Fitting a minibinder to a Mesorhizobium oxidoreductase

A phenylalanine sits in a loop near the start of the target chain, an aromatic ring at a site that also takes in a greasy helix face and the edge of a strand. The target is an SDR family NAD(P)-dependent oxidoreductase from Mesorhizobium, possibly just one domain of it.

Target sequence: MPYRDGTSSLSKFDLTGKTALVTGGARGIGLQIALTLQEAGAEIILTDADGVGLADVADRFPVKPQVYQLDVTASQSIRDLAGKIGSCPDILVNNAGVSRA

The starting binder, 71 residues long: PPRLRFTLYDVDGREVPAELVDGRVTVPDDYEARPIPFTDEDGDEYVLVFIRRKDAPNPIWAVNRVPLRRR

Predicted complex (target, then binder):
């Protein structure tokens, strides 16, 4: 199938023009997924309860992501998150809840 | 071949039962899923499963991670 060589497996998707919301994105696998989605062309909205951590990791992105300090749980709907951010993403990575299980 | 069963979550937080067999993900008929291999910075391997309802009026993908054995 179509893909771009020399990048992560997610770069096989062209996400140009898509917005991805990543919760729990200040560290760990959430951060790494966000970086990979940006490599695939997505605009990144990064959220975490740790505002200092968000500021620290924003420099790792080639294009600075939007960041929101939010205490997000796994059960929050995309509708609630979109209301807090003022936009609705195309892709949701709700990573924050998996760390609590 | 081993059958891995797990619960995925759609964008509304609904539980979606799933199986992974031989690199293929099976979900209920009212959903579509696309499994994508993902390797993190530490070399740990996952499958990121993009999932959404087939008939959703706003077709937003929910991404769920499924850990795999370390290579």

Every structure here is a model, and every effect on binding is a computed estimate that no experiment has checked.

That phenylalanine is the target's F13. At the outset, binder R34, I36 and F50 gather around it, while binder F38 lies along the helix carrying target I29, Q32, I33 and T36. The binder's sixth strand pairs with target D90 and L92 through backbone hydrogen bonds. Each candidate makes one or two replacements in the template, meaning the best design so far, and is compared with it.

Q: What does F38L do in the binder's fourth strand?

A: It ranks about the same, and the template stands. Phenylalanine spans target I29, Q32, I33 and T36, whereas the smaller leucine keeps only T36. The binder repositions, with its R34 and I36 losing some hold on the target's loop and its F50 gaining target I91, which may offset the losses.

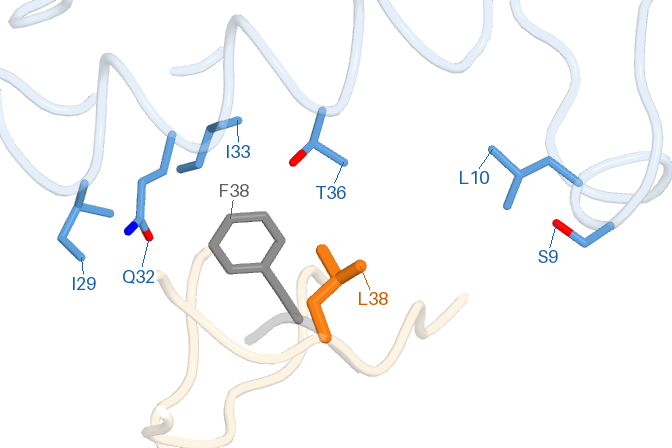
F38L near target I29, Q32, I33 and T36, with the old side chain gray, the new one orange and the target's residues blue. In every panel, a dashed line is a polar contact in that particular model; the description keeps to bonds found in a majority of the models.

Q: How do P35L and Y46W fare together, in the fourth and fifth strands?

A: The pair is predicted to strengthen binding and becomes the template. L35 reaches target R4, where proline had no consistent contact, and W46 stays against target I29 as tyrosine did. In an altered pose, binder F50 gains target L15 and I91 and binder W61 gains F13, while binder V11 leaves target I78. Removing a proline may suit the strand, and tryptophan offers more nonpolar surface, but neither replacement can be credited alone.

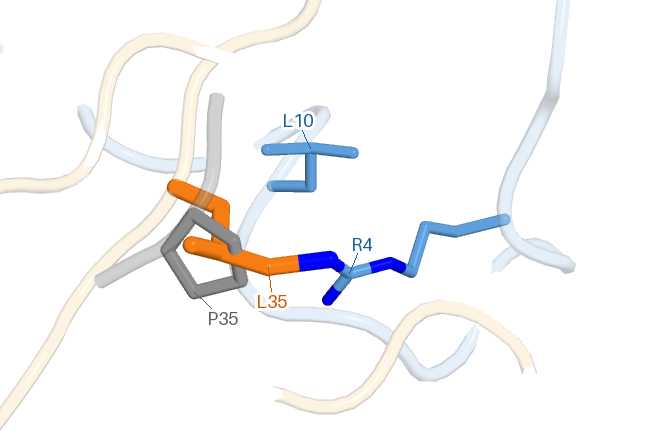
P35L beside target R4 and L10, with the old binder laid onto the new pose.

Q: What about F6M, in the first strand?

A: This candidate ranks higher, so M6 is carried forward. Neither side chain touches the target consistently, and binder V63 even loses its nonpolar contact with target L92. The contacts do not explain the gain.

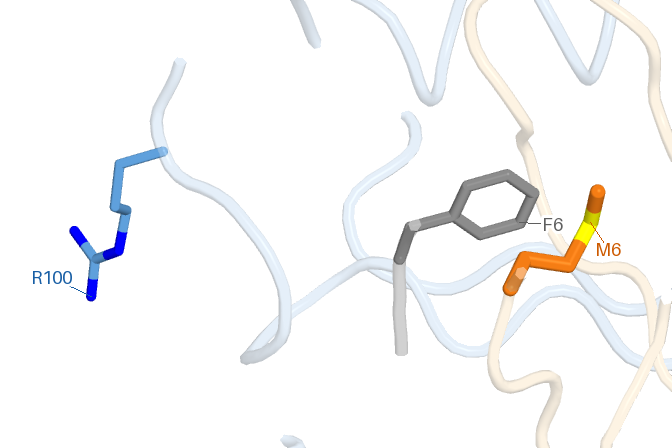
F6M, shown with target R100.

Q: What happens with R65Y, in the sixth strand?

A: Predicted binding is essentially unchanged, and arginine stays. Here R65 rests against target I29. Tyrosine keeps that contact, adds I33 and hydrogen bonds to N95, yet the extra contacts bring no clear advantage.

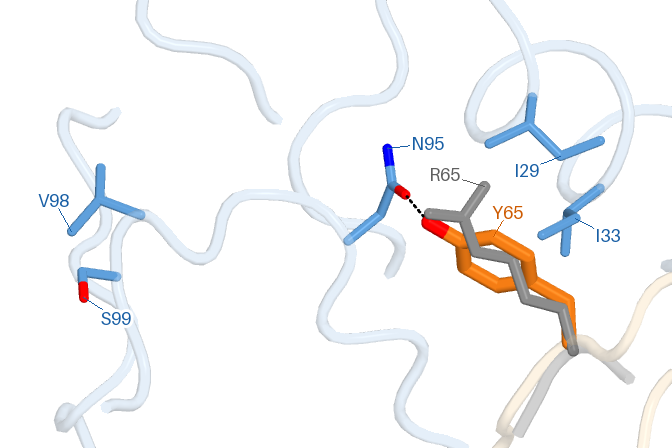
R65Y among target I29, I33, N95, V98 and S99.

Q: And the charge changes R24E and P67R, in the third and sixth strands?

A: Together they rank higher, and both join the template. E24 only grazes target S9 and L10, while the old R24 and both residues at binder position 67 make no lasting contact. Charge balance or relief from a strand proline could contribute, but the contacts offer little explanation and the replacements are not tested separately.

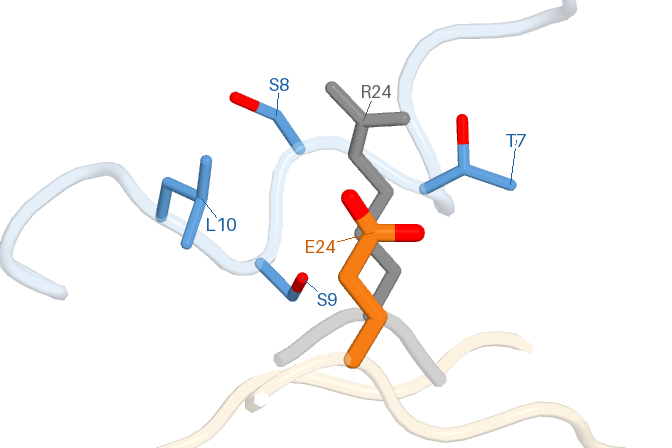
R24E next to target T7, S8, S9 and L10.

Q: How does F50L, in the fifth strand, compare?

A: It is predicted to weaken binding and is dropped. The template's F50 nestles among target F13, L15, L37 and I91, and leucine holds none of them steadily. As the binder moves, its I36 loses target L15 and its W61 loses F13. Leucine is hydrophobic too, but appears too small to fill this pocket.

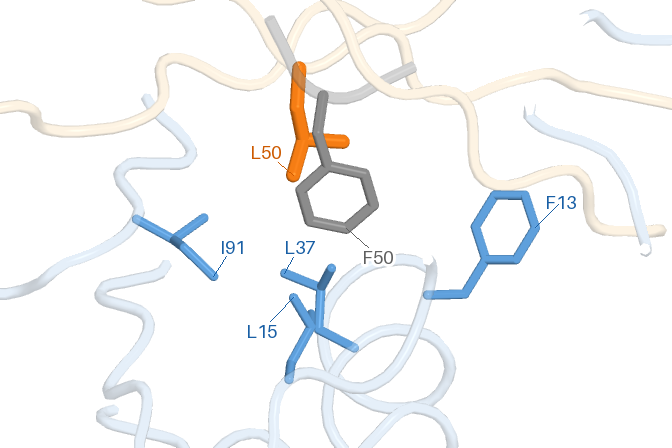
F50L amid target F13, L15, L37 and I91.

Q: What comes of two methionines, F38M and A62M?

A: The ranking hardly moves, so neither is kept. M38 covers target I29, I33 and T36 as phenylalanine does, and adds Q32, against which binder E41 no longer nestles. In the sixth strand, M62 presses against target L92, which alanine only brushes. A flexible nonpolar chain seems an adequate substitute along the helix.

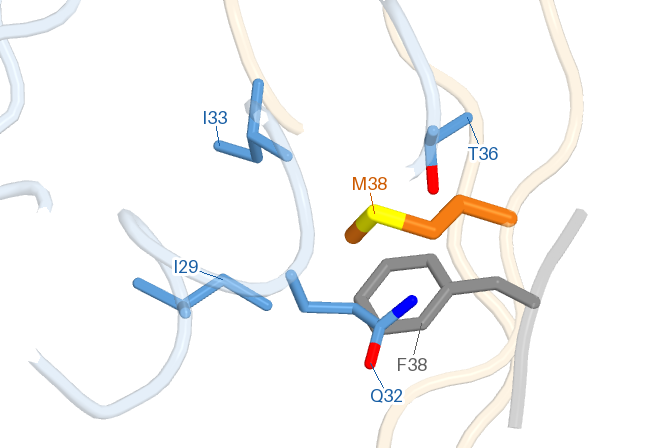
F38M along target I29, Q32, I33 and T36.

Q: What is the effect of L35F, in the fourth strand?

A: It ranks level with the template, which keeps leucine. L35 now lies against target S9, while phenylalanine, in a changed pose, just skims target K12 and F13. The larger ring apparently finds no snug place.

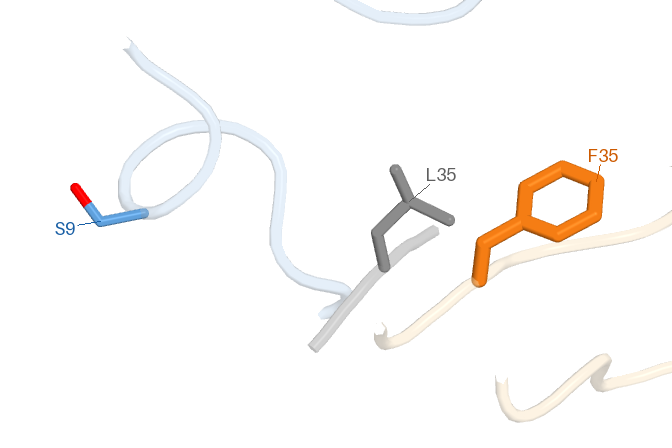
L35F near target S9.

Q: What about R34I, one position earlier?

A: The candidate ranks far lower, and R34 remains. Both side chains touch target F13, but with isoleucine the binder moves: its I36 and F50 lose target L15, and its I60 loses target I91. A new nonpolar contact between binder R65 and target N95 does not compensate. Arginine's long, flexible, charged side chain may sit beside F13 in a way that a short branched one cannot.

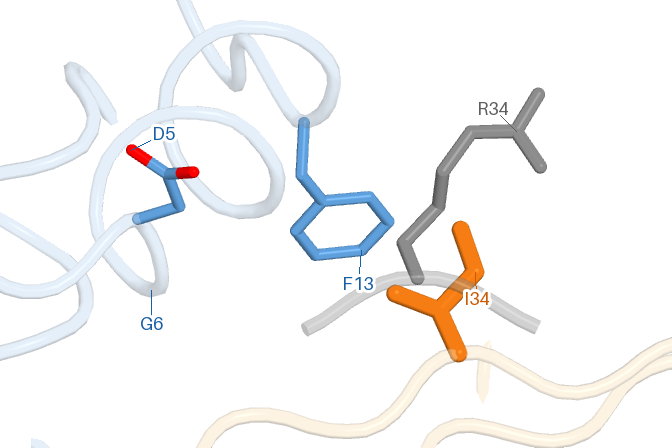
R34I with target D5, G6 and F13.

Q: How does W61L play out in the sixth strand?

A: It is predicted to weaken binding sharply and is discarded. Leucine preserves the backbone hydrogen bonds to target D90 and L92 but gives up tryptophan's contacts with F13 and I91. Binder I36 and F50 also lose target L15, and binder F38 loses target T36. Strand pairing alone seems insufficient without a broad ring bridging the target's loop and strand.

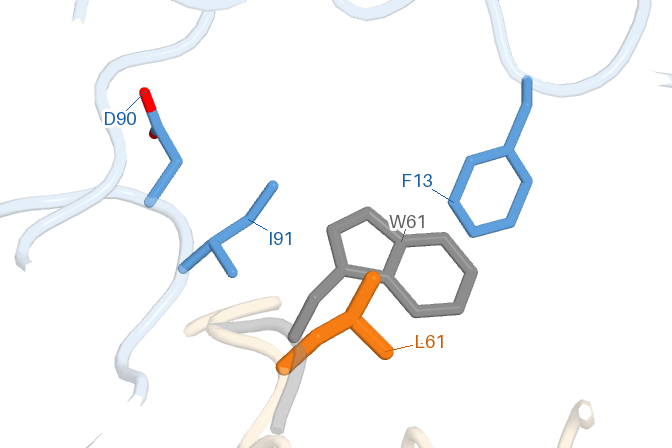
W61L beside target F13, D90 and I91.

Q: What does A62L do next door?

A: Predicted binding holds steady, and the template keeps alanine. Leucine turns a glancing touch on target L92 into a firmer one, as methionine does. With neither candidate advancing, extra bulk here appears optional.

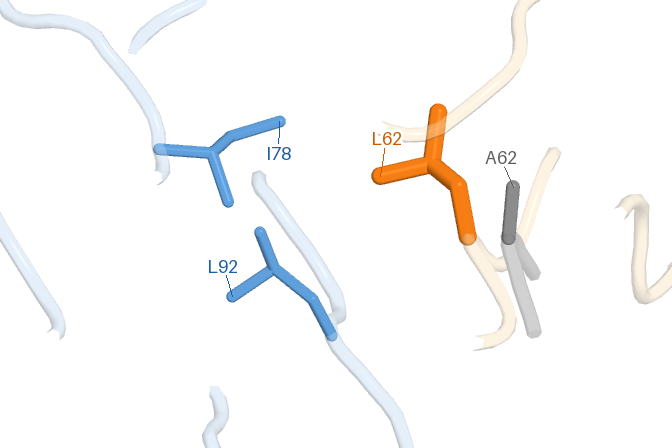
A62L near target I78 and L92.

Q: What follows from adding a hydroxyl with F50Y?

A: This one ranks much lower, leaving F50 in place. Tyrosine loses target F13 and L15 and only brushes L37 and I91. The binder resettles, its I36 losing target L15 and its F38 gaining Q32. The hydroxyl is probably too polar or too bulky for the pocket. Taken with F50L, this suggests that both size and nonpolar character matter.

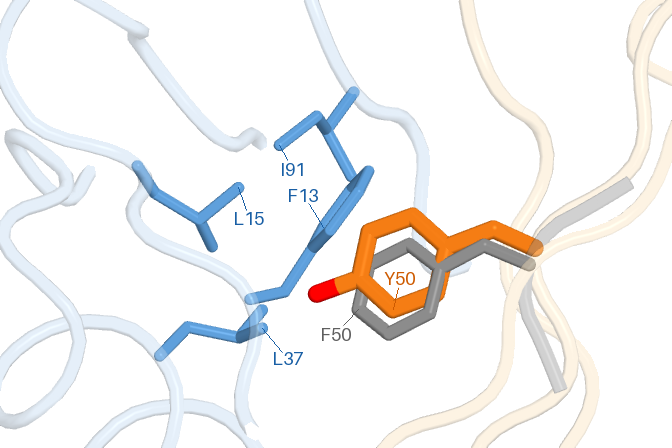
F50Y amid target F13, L15, L37 and I91.

Q: How does the loop replacement E41D do?

A: It makes no clear difference to the ranking and is not adopted. Glutamate leans on target Q32 and hydrogen bonds to it. The shorter aspartate keeps the contact, with a hydrogen bond involving backbone instead, so either acid seems to serve.

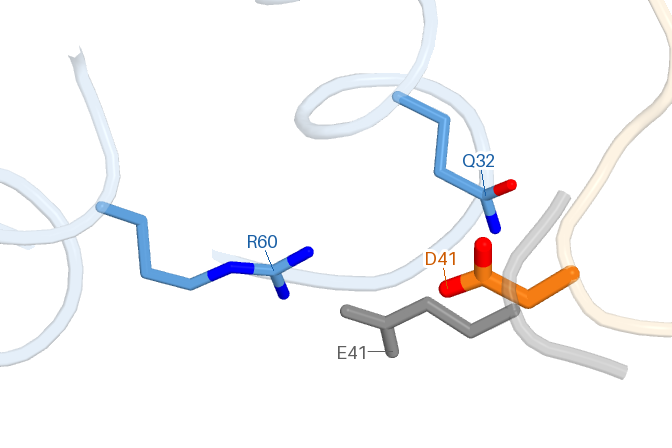
E41D with target Q32 and R60.

Q: What about W61Y with R65V, both in the sixth strand?

A: The combination ranks lower and is set aside. Y61 retains tryptophan's contacts with target F13 and I91, along with the strand pairing. The template's R65 now touches target I29 and I33 and hydrogen bonds to N95, whereas valine keeps only I33. Binder L48 gains target L37. The lost reach at position 65 is a plausible cost, but the smaller ring at 61 may also contribute.

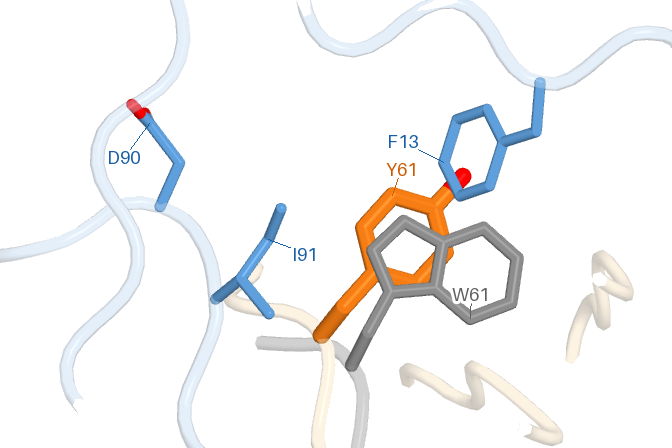
W61Y beside target F13, D90 and I91.

Q: How do E24D and the loop replacement N58S compare?

A: They rank alongside the template, which is unchanged. E24 skims target S9 and L10 and N58 skims target C88, and the shorter side chains lose these faint touches. Such peripheral contacts seem to count for little.

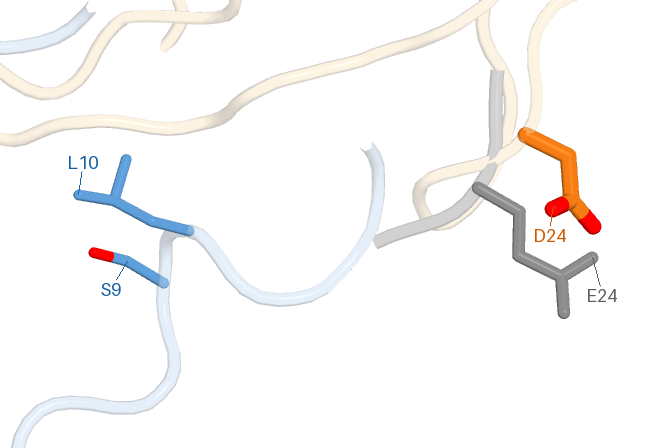
E24D next to target S9 and L10.

Q: What happens when I36A, in the fourth strand, comes with E41Y?

A: A large weakening of binding is predicted, and neither replacement is kept. Isoleucine touches target F13 and L15, while alanine touches L10 and F13. Y41 still meets target Q32, with a hydrogen bond involving backbone. The binder slides, its P37 gaining target Y3 and its F38 gaining Q32, but its F50 loses target L15 and L37 and its W61 loses F13. Shrinking I36 plausibly loosens this nonpolar cluster, though E41Y may share responsibility.

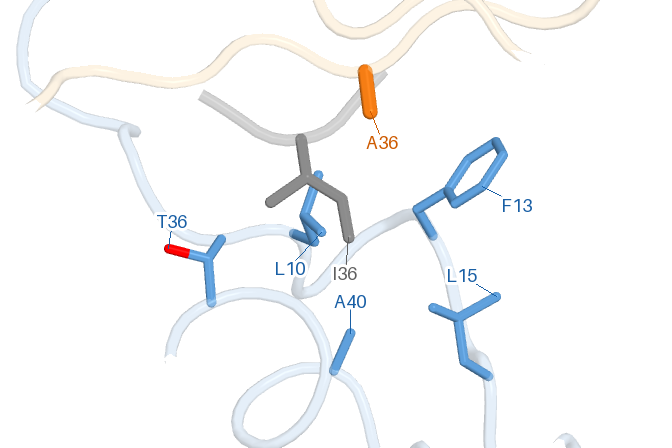
I36A among target L10, F13, L15, T36 and A40.

The best design overall carries F6M, R24E, P35L, Y46W and P67R, and it ranks far higher than the start, with a confidently predicted interface.

Final sequence: PPRLRMTLYDVDGREVPAELVDGEVTVPDDYEARLIPFTDEDGDEWVLVFIRRKDAPNPIWAVNRVRLRRR

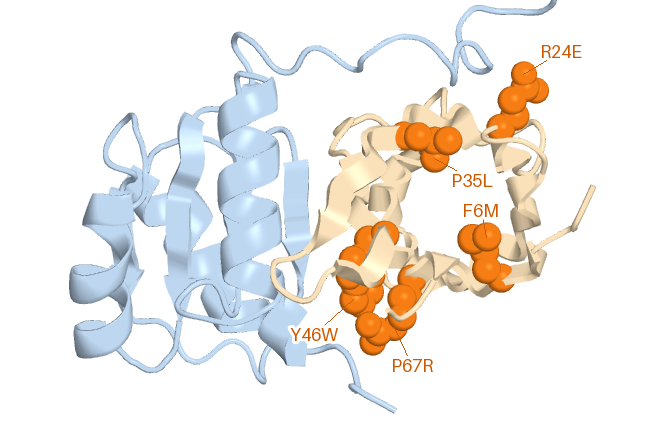
The whole final complex, with the target pale blue, the binder pale orange and side chains that differ from the start as orange spheres.

The predictions favor a binder that fills the nonpolar patch formed by target F13, L15, L37 and I91. That calls for phenylalanine at binder position 50, a broad aromatic ring at 61, with tryptophan best supported, and arginine at 34 beside F13. Isoleucine at 36 completes the cluster, though it is never tested alone. Every candidate that ranks far lower loses binder contact with target L15.

Around this core, the models favor backbone pairing of binder W61 and V63 with the target's D90 to L92 edge, and nonpolar side chains at binder 38, 46 and 48 over the helix bearing I29 and I33. Binder position 65 suits a long side chain able to hydrogen bond to target N95, and 41 accepts either acid beside target Q32. Binder positions 35, 38 and 62 tolerate some variety, without predicted reward for simply adding contacts. The replacements to avoid are leucine or tyrosine at 50, leucine at 61 and isoleucine at 34, along with the pairs I36A with E41Y and W61Y with R65V.